Interviewer: An arginine juts from a helix at this site, with other basic residues around it and an antibody Fv's light chain against it. The target is CutA, a bacterial divalent-cation tolerance protein.

The target sequence is MTYLVVLVTAKDVREAKRISRLIVEKKLAACCNILSGVRSIYRWEGKVCEGREALLVIKTRRELFRPLEKEIRRVHSYRVPEIIALPLEKGSPAYLDWLSSVTRPLKRRLG

The starting Fv is VH: QVQLQQSGTELVMPGASVKMSCKASGYTFTNADIHWVKQRPGQGLEWIGSIDPYFNETSHNEKFKGKATLTVDESSSTAYMQLSSLTSEDSAVYFCSRSEDFTLVMAYWGQGTSVTVSS VL: DIVLTQSPAILSVSPGERVSFSCRASQNVHSFLHWYQQRTNESPRLIIKYASTLQSGIPSRFSGSGSGTDFTLSINSVESEDIADYYCQQDSPNADTFGGGTKLELK

Modelled complex:
Amino acid sequence: MTYLVVLVTAKDVREAKRISRLIVEKKLAACCNILSGVRSIYRWEGKVCEGREALLVIKTRRELFRPLEKEIRRVHSYRVPEIIALPLEKGSPAYLDWLSSVTRPLKRRLG
Amino acid sequence: QVQLQQSGTELVMPGASVKMSCKASGYTFTNADIHWVKQRPGQGLEWIGSIDPYFNETSHNEKFKGKATLTVDESSSTAYMQLSSLTSEDSAVYFCSRSEDFTLVMAYWGQGTSVTVSS
Amino acid sequence: DIVLTQSPAILSVSPGERVSFSCRASQNVHSFLHWYQQRTNESPRLIIKYASTLQSGIPSRFSGSGSGTDFTLSINSVESEDIADYYCQQDSPNADTFGGGTKLELK
Repeated sequence: MTYLVVLVTAKDVREAKRISRLIVEKKLAACCNILSGVRSIYRWEGKVCEGREALLVIKTRRELFRPLEKEIRRVHSYRVPEIIALPLEKGSPAYLDWLSSVTRPLKRRLG
Repeated sequence: QVQLQQSGTELVMPGASVKMSCKASGYTFTNADIHWVKQRPGQGLEWIGSIDPYFNETSHNEKFKGKATLTVDESSSTAYMQLSSLTSEDSAVYFCSRSEDFTLVMAYWGQGTSVTVSS
Repeated sequence: DIVLTQSPAILSVSPGERVSFSCRASQNVHSFLHWYQQRTNESPRLIIKYASTLQSGIPSRFSGSGSGTDFTLSINSVESEDIADYYCQQDSPNADTFGGGTKLELK
């Protein structure tokens, strides 16, 4: 069983909470942590820019990434939202068992 | 049991400000947003804005930016709304509402505060 | 801003009849659409959340359906206690908005 930490930026806490509730309710994620006051520094049109955002730290199973991403894109205010994943290399066994138990199983398809 | 007790009726002069309160009990104050909703006599409901007491962040209906200021006092579990530069259009009942835990859904409502702006 | 249009403005029904309330959104609100009841001289009361989920403590004669832009609240057998104004509300990323309301009255 392979797990992911998925990082998503939202324009503010209101949006972050809206997304977090949706994905947890649909069992597409086990947990979503919300960090406010995220200062974003990035390059845009040849300049270094900055802005203020919120960050979602999402824990889920690898096979749920595609449906998770689809749901986030559907409701996200950004046209091209930042949705990136890191493999969860290690976790405590009890936590990972819980993570699997509260997220949706996917029915496998043949061919 | 969740309770939202709002402050009493206000009779105010045009051009003045008024600050009303919404005292919350029966839950962890920072787990839910407080929303404010306006209802003029015989009219429908109009969302003013909300405040997240955990993050101390607000959202406003654009119409009410500059009109309504939303704050919270965590130590007293009380939310406040101040209305400025009052006109007769501000005469209404103002409700506070608590969201469900960690959502935006307005599940619990106070009894309303009546504001009358007299000439 | 997302505009919610409720129709009709007034529904007149006899007790026991089925009634439906319409709410149309100017933009896609997905399932982020909620319904409230307000009896005369009372505060609003949440009845349906996320288009179709019945709020705890609300009678099962109430139901909700729809997604995207077209939503319906239904009462399958109206009782006298259901006489009230009914409002839909959406919670988009930018702001909440309410519909104009539909008044339910008895014939």

Designer: That arginine is the target's Arg14. HC and LC mark the binder's heavy and light chains, each numbered sequentially, and unprefixed residues are the target's. Every structure and outcome here comes from computer models of the interface, not from measurement.

Interviewer: In the first round, LC Asp96 in CDR-L3 forms a salt bridge with Arg14. Could you assess whether LC D96I makes a better or a worse binder?

Designer: A far worse one, by prediction, with no reliable pose. Isoleucine cannot pair with arginine's charge, which is the likely cause. The start remains the running best.

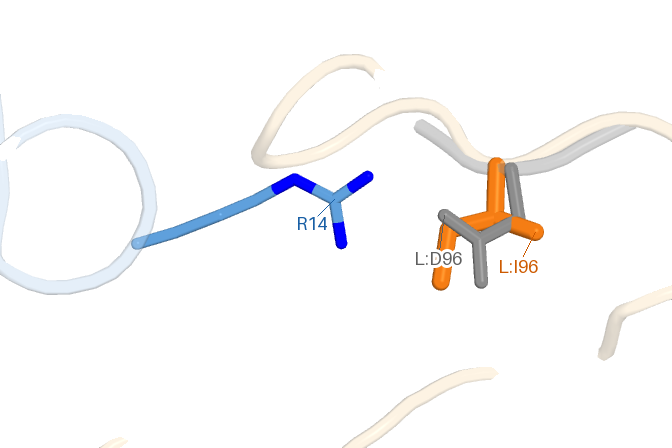
LC D96I by Arg14, overlaid on the earlier pose, with the old side chain gray, the new one orange and target residues blue. Here and below, any dashes link polar atoms that lie close in one sampled model; the description keeps to bonds found in a majority of the models.

Interviewer: Is LC D96N, at that same salt bridge, expected to increase affinity?

Designer: No, a large decrease is expected, again without a dependable pose. Asparagine keeps aspartate's shape but is neutral, which suggests the charge itself matters.

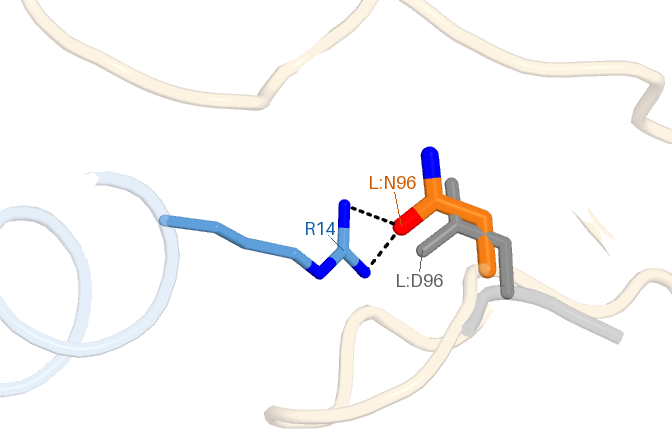
LC D96N beside Arg14.

Interviewer: HC Asp33 in CDR-H1 pairs with Lys17. Would ordering HC D33N give me a better binder?

Designer: No, a worse one is predicted. The amide still hydrogen-bonds to Lys17, but that is probably a poor substitute for a salt bridge.

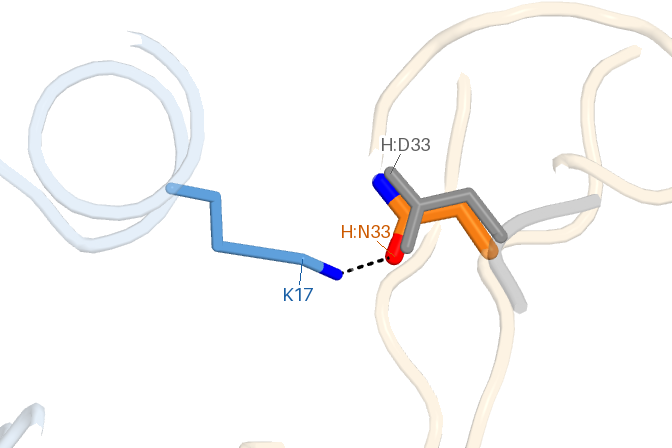
HC D33N beside Lys17.

Interviewer: LC Ser92 in CDR-L3 has a backbone hydrogen bond to Arg14. Does LC S92Y make the binder better or worse?

Designer: Better, in the model, and it becomes the running best. The tyrosine packs against Arg18 and Val75 and hydrogen-bonds to Val75's backbone. LC Asn94 gains a backbone bond to Arg14 as LC Pro93 loses its own, while LC Asp91 loses its salt bridge to Arg18 and HC Glu57 leaves Val13. The added packing seems to outweigh those losses.

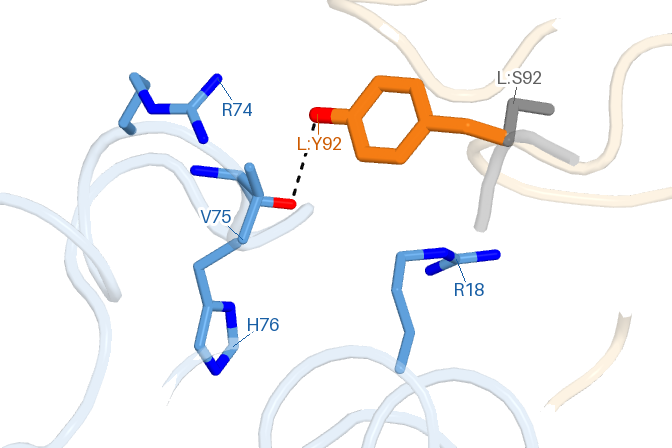
LC S92Y with Arg18, Arg74, Val75 and His76.

Interviewer: That leaves LC Asp91 with a backbone hydrogen bond to Arg18. Should we expect LC D91E to raise affinity?

Designer: Yes, an increase is expected, and this mutation is carried forward too. Glutamate's extra reach is presumably what restores the Arg18 salt bridge, and it makes backbone bonds to both Arg14 and Arg18. LC Pro93 now rests against Ser77, and LC Asn94 switches its hydrogen bond from Lys11 to Asp12.

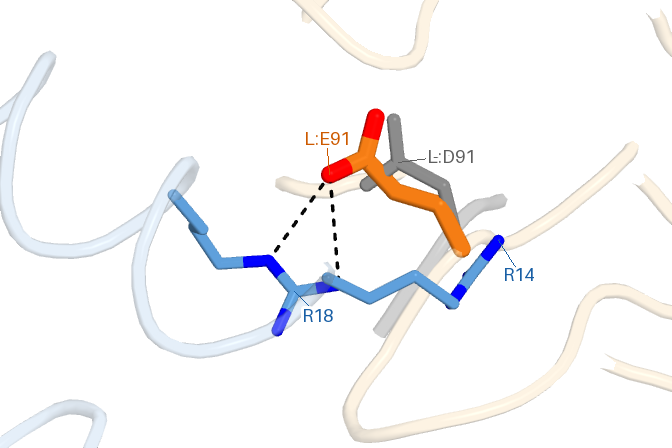
LC D91E with Arg14 and Arg18.

Interviewer: HC Phe55 in CDR-H2 lies against Val13, Ile34 and Ser36. Would HC F55I be an improvement on what I have now?

Designer: No, it is predicted to bind worse. Isoleucine reaches only Val13, so the patch apparently needs the ring's breadth as well as its hydrophobicity.

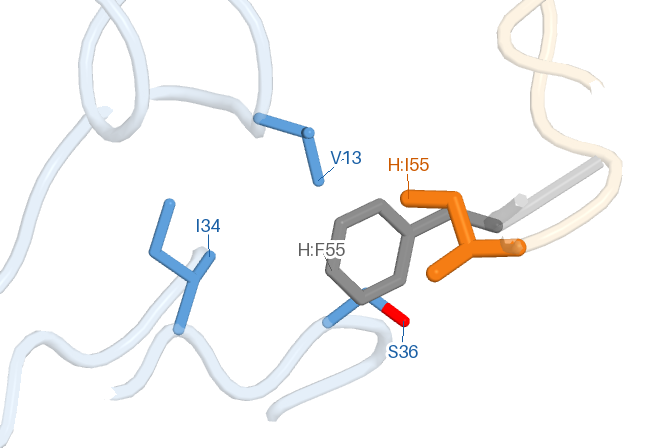
HC F55I with Val13, Ile34 and Ser36.

Interviewer: HC Ser59, also in CDR-H2, only grazes Arg14. How would you judge HC S59D?

Designer: As a worse binder, computationally. The acid lands close to Asp12, and LC Asn94 loses its hydrogen bond to that residue. Like charges probably repel here, even though the site is basic overall.

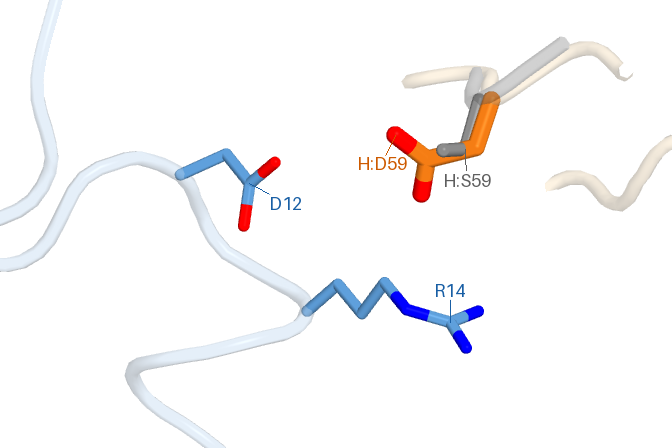
HC S59D with Asp12 and Arg14.

Interviewer: LC Tyr92 packs against Arg18 and Val75 and bonds to the Val75 backbone. Is LC Y92F expected to strengthen binding?

Designer: No, little change is expected, so tyrosine stays. Phenylalanine keeps the packing without the hydrogen bond, implying that the ring does most of the work.

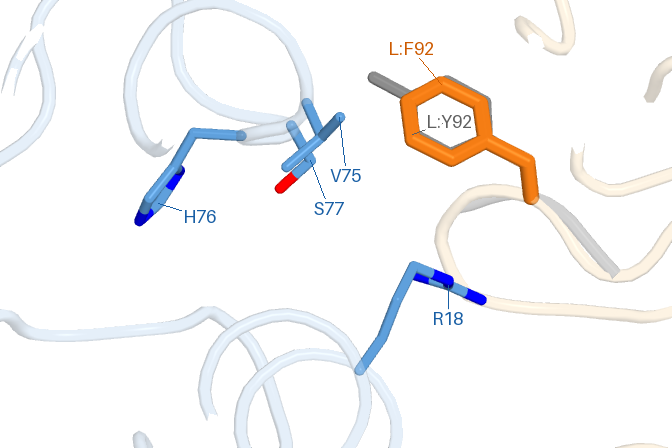
LC Y92F with Arg18, Val75, His76 and Ser77.

Interviewer: Back at LC Asp96 and its bridge to Arg14, would ordering LC D96F get me a better binder?

Designer: No, the prediction is a much worse one. The ring lies against Arg14, as does HC Ser59, but LC Glu91 loses its backbone bond to Arg14 and LC Asn94 its bond to Asp12. Packing apparently cannot replace the charge pair.

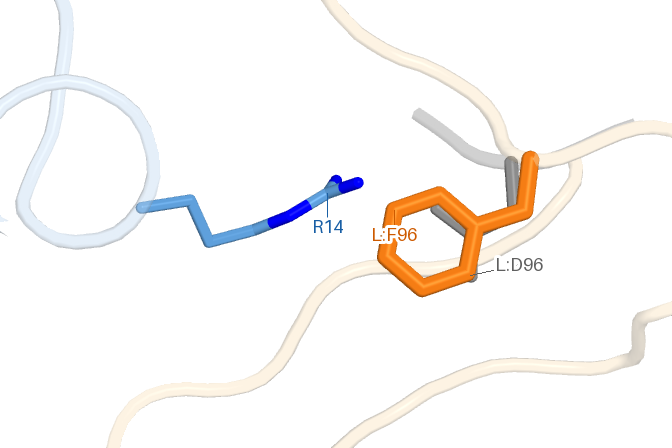
LC D96F beside Arg14.

Interviewer: LC Phe32 in CDR-L1 sits against Arg18 and Val75. Is LC F32Y a better or a worse binder?

Designer: Neither; it is modelled as comparable, and phenylalanine stays. Tyrosine keeps Arg18 but loses Val75, so the ring on Arg18 may be the more important part.

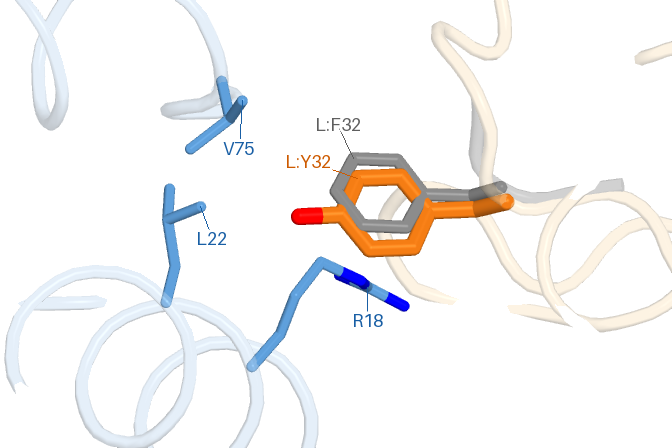
LC F32Y with Arg18, Leu22 and Val75.

Interviewer: LC Pro93 contacts Ser77 and has a backbone bond to Arg18. Is higher affinity expected from LC P93K?

Designer: No, a steep drop is expected. Lysine only brushes Ser77. HC Ser50 gains a hydrogen bond to Arg14, and LC Tyr92 trades its packing on Arg18 for a backbone bond. LC Glu91's backbone bond to Arg14 goes, as does LC Asn94's bond to Asp12. Losing proline's rigidity, adding positive charge among arginines, or both could be responsible.

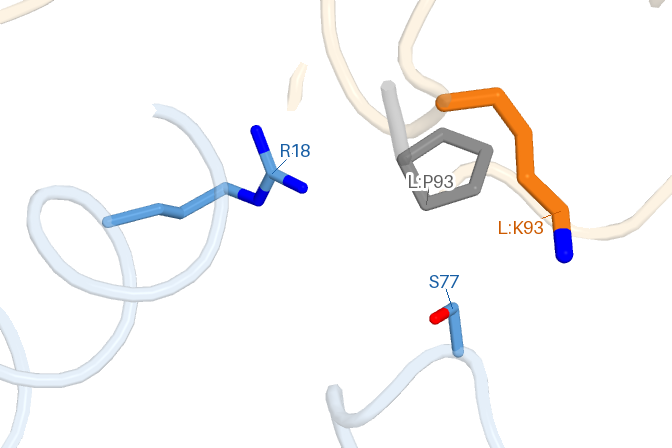
LC P93K with Arg18 and Ser77.

Interviewer: LC Asn94 touches Lys11, hydrogen-bonds to Asp12 and has a backbone bond to Arg14. Would I get a better binder by ordering LC N94L?

Designer: No, an equivalent one is predicted, and the running best is unchanged. Leucine keeps the Lys11 packing and the backbone bond, so the lost Asp12 bond seems to matter little.

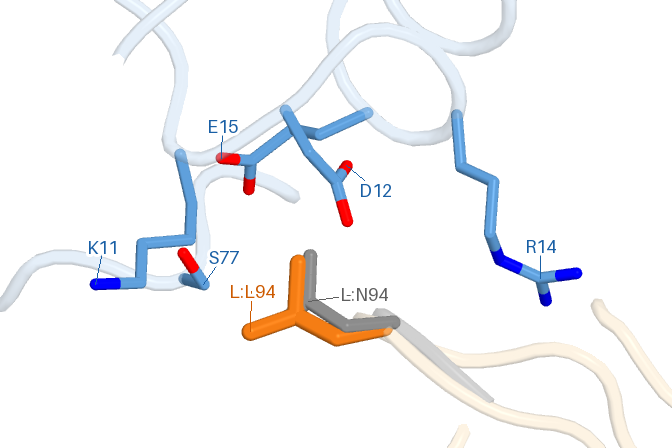
LC N94L with Lys11, Asp12, Arg14, Glu15 and Ser77.

Interviewer: LC Ser31 in CDR-L1 has no lasting contact with the target. What is your assessment of LC S31E?

Designer: A better binder is predicted, and it becomes the running best. Glutamate forms a salt bridge with Arg74, likely adding attraction at a position that was idle.

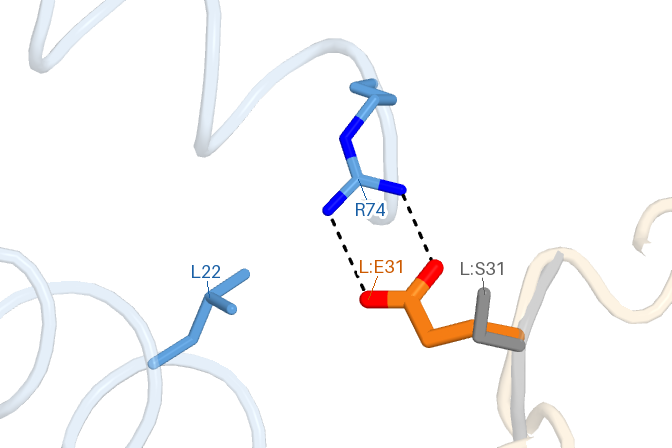
LC S31E with Leu22 and Arg74.

Interviewer: Next door, LC Phe32 still lies against Arg18 and Val75. Is LC F32V expected to increase affinity?

Designer: No, a large decrease is expected, and no trustworthy pose emerges. Since tyrosine is tolerated, valine is probably too small to fill the space a ring occupies.

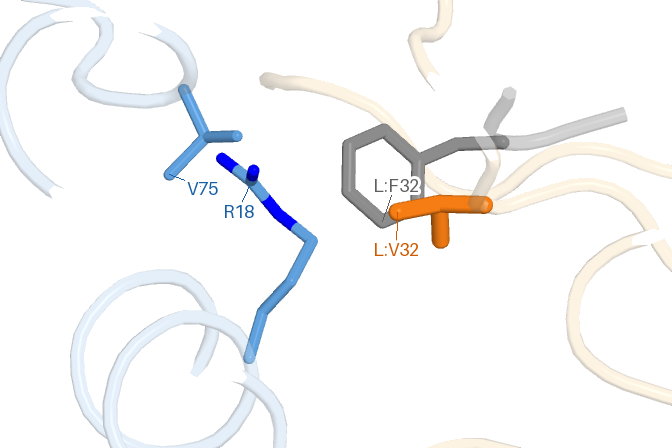
LC F32V with Arg18 and Val75.

Interviewer: LC Tyr92 still has its Arg18 and Val75 contacts. Would ordering LC Y92W improve on my current binder?

Designer: No, it is computed to be about equal, so tyrosine remains. Tryptophan keeps the packing and the bond to Val75's backbone, though LC His30 stops packing against Arg74. The extra bulk seems to add nothing.

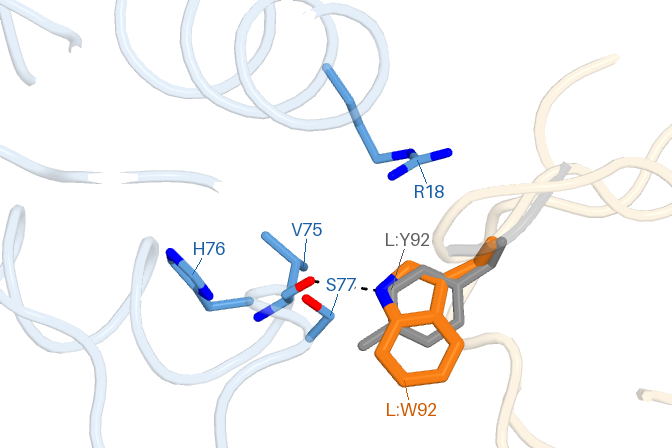
LC Y92W with Arg18, Val75, His76 and Ser77.

Interviewer: LC Asp96 is still paired with Arg14. Does LC D96H make a better or a worse binder?

Designer: A far worse one, by prediction, with no credible pose. Histidine can hydrogen-bond, but like the other replacements here it lacks the negative charge Arg14 appears to need.

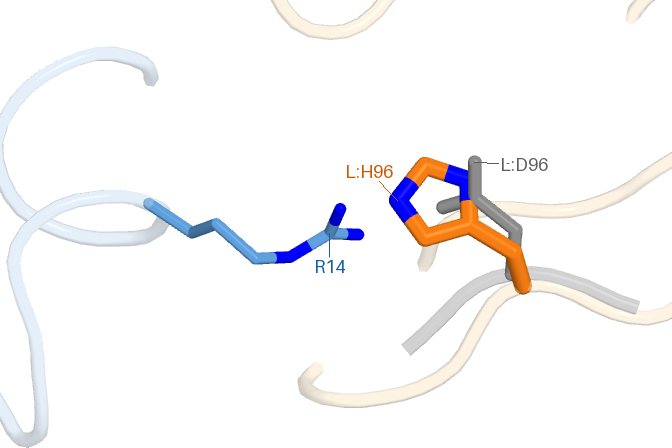
LC D96H by Arg14, overlaid on the earlier pose.

Interviewer: Which design is best overall?

Designer: The one carrying LC S31E+D91E+S92Y. It is predicted to bind far better than the start, and its interface is modelled with confidence.

Its sequence is VH: QVQLQQSGTELVMPGASVKMSCKASGYTFTNADIHWVKQRPGQGLEWIGSIDPYFNETSHNEKFKGKATLTVDESSSTAYMQLSSLTSEDSAVYFCSRSEDFTLVMAYWGQGTSVTVSS VL: DIVLTQSPAILSVSPGERVSFSCRASQNVHEFLHWYQQRTNESPRLIIKYASTLQSGIPSRFSGSGSGTDFTLSINSVESEDIADYYCQQEYPNADTFGGGTKLELK

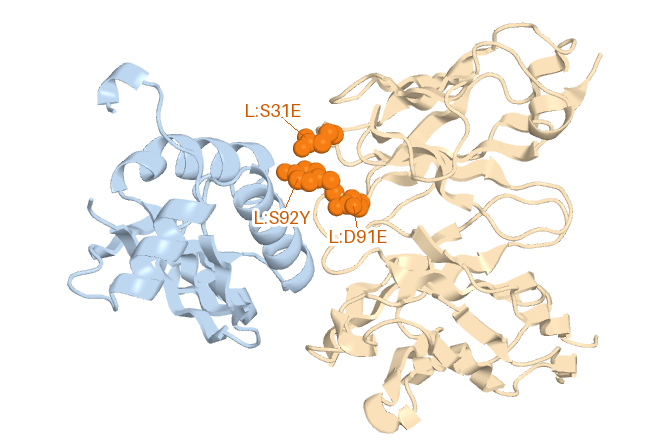
The whole final complex, with the target pale blue, the binder pale orange and side chains that differ from the start as orange spheres.

Interviewer: So what does this target want from a binder?

Designer: The predictions favor acids aimed at its basic residues: above all LC Asp96 at Arg14, then HC Asp33 at Lys17, LC Glu91 reaching Arg18 and LC Glu31 at Arg74. HC Asp52 also pairs with Lys17, and HC Glu57 with Arg52, though neither is probed by mutation.

They also favor aromatic rings: phenylalanine or tyrosine at LC 32 against Arg18, either of those or tryptophan at LC 92 against Arg18 and Val75, and HC Phe55 across Val13, Ile34 and Ser36. Proline is preferred to lysine at LC 93, while LC 94 accepts asparagine or leucine. The changes the predictions argue against are neutralizing LC Asp96 or HC Asp33, swapping the rings at LC 32 or HC 55 for smaller branched side chains, and placing an acid beside Asp12.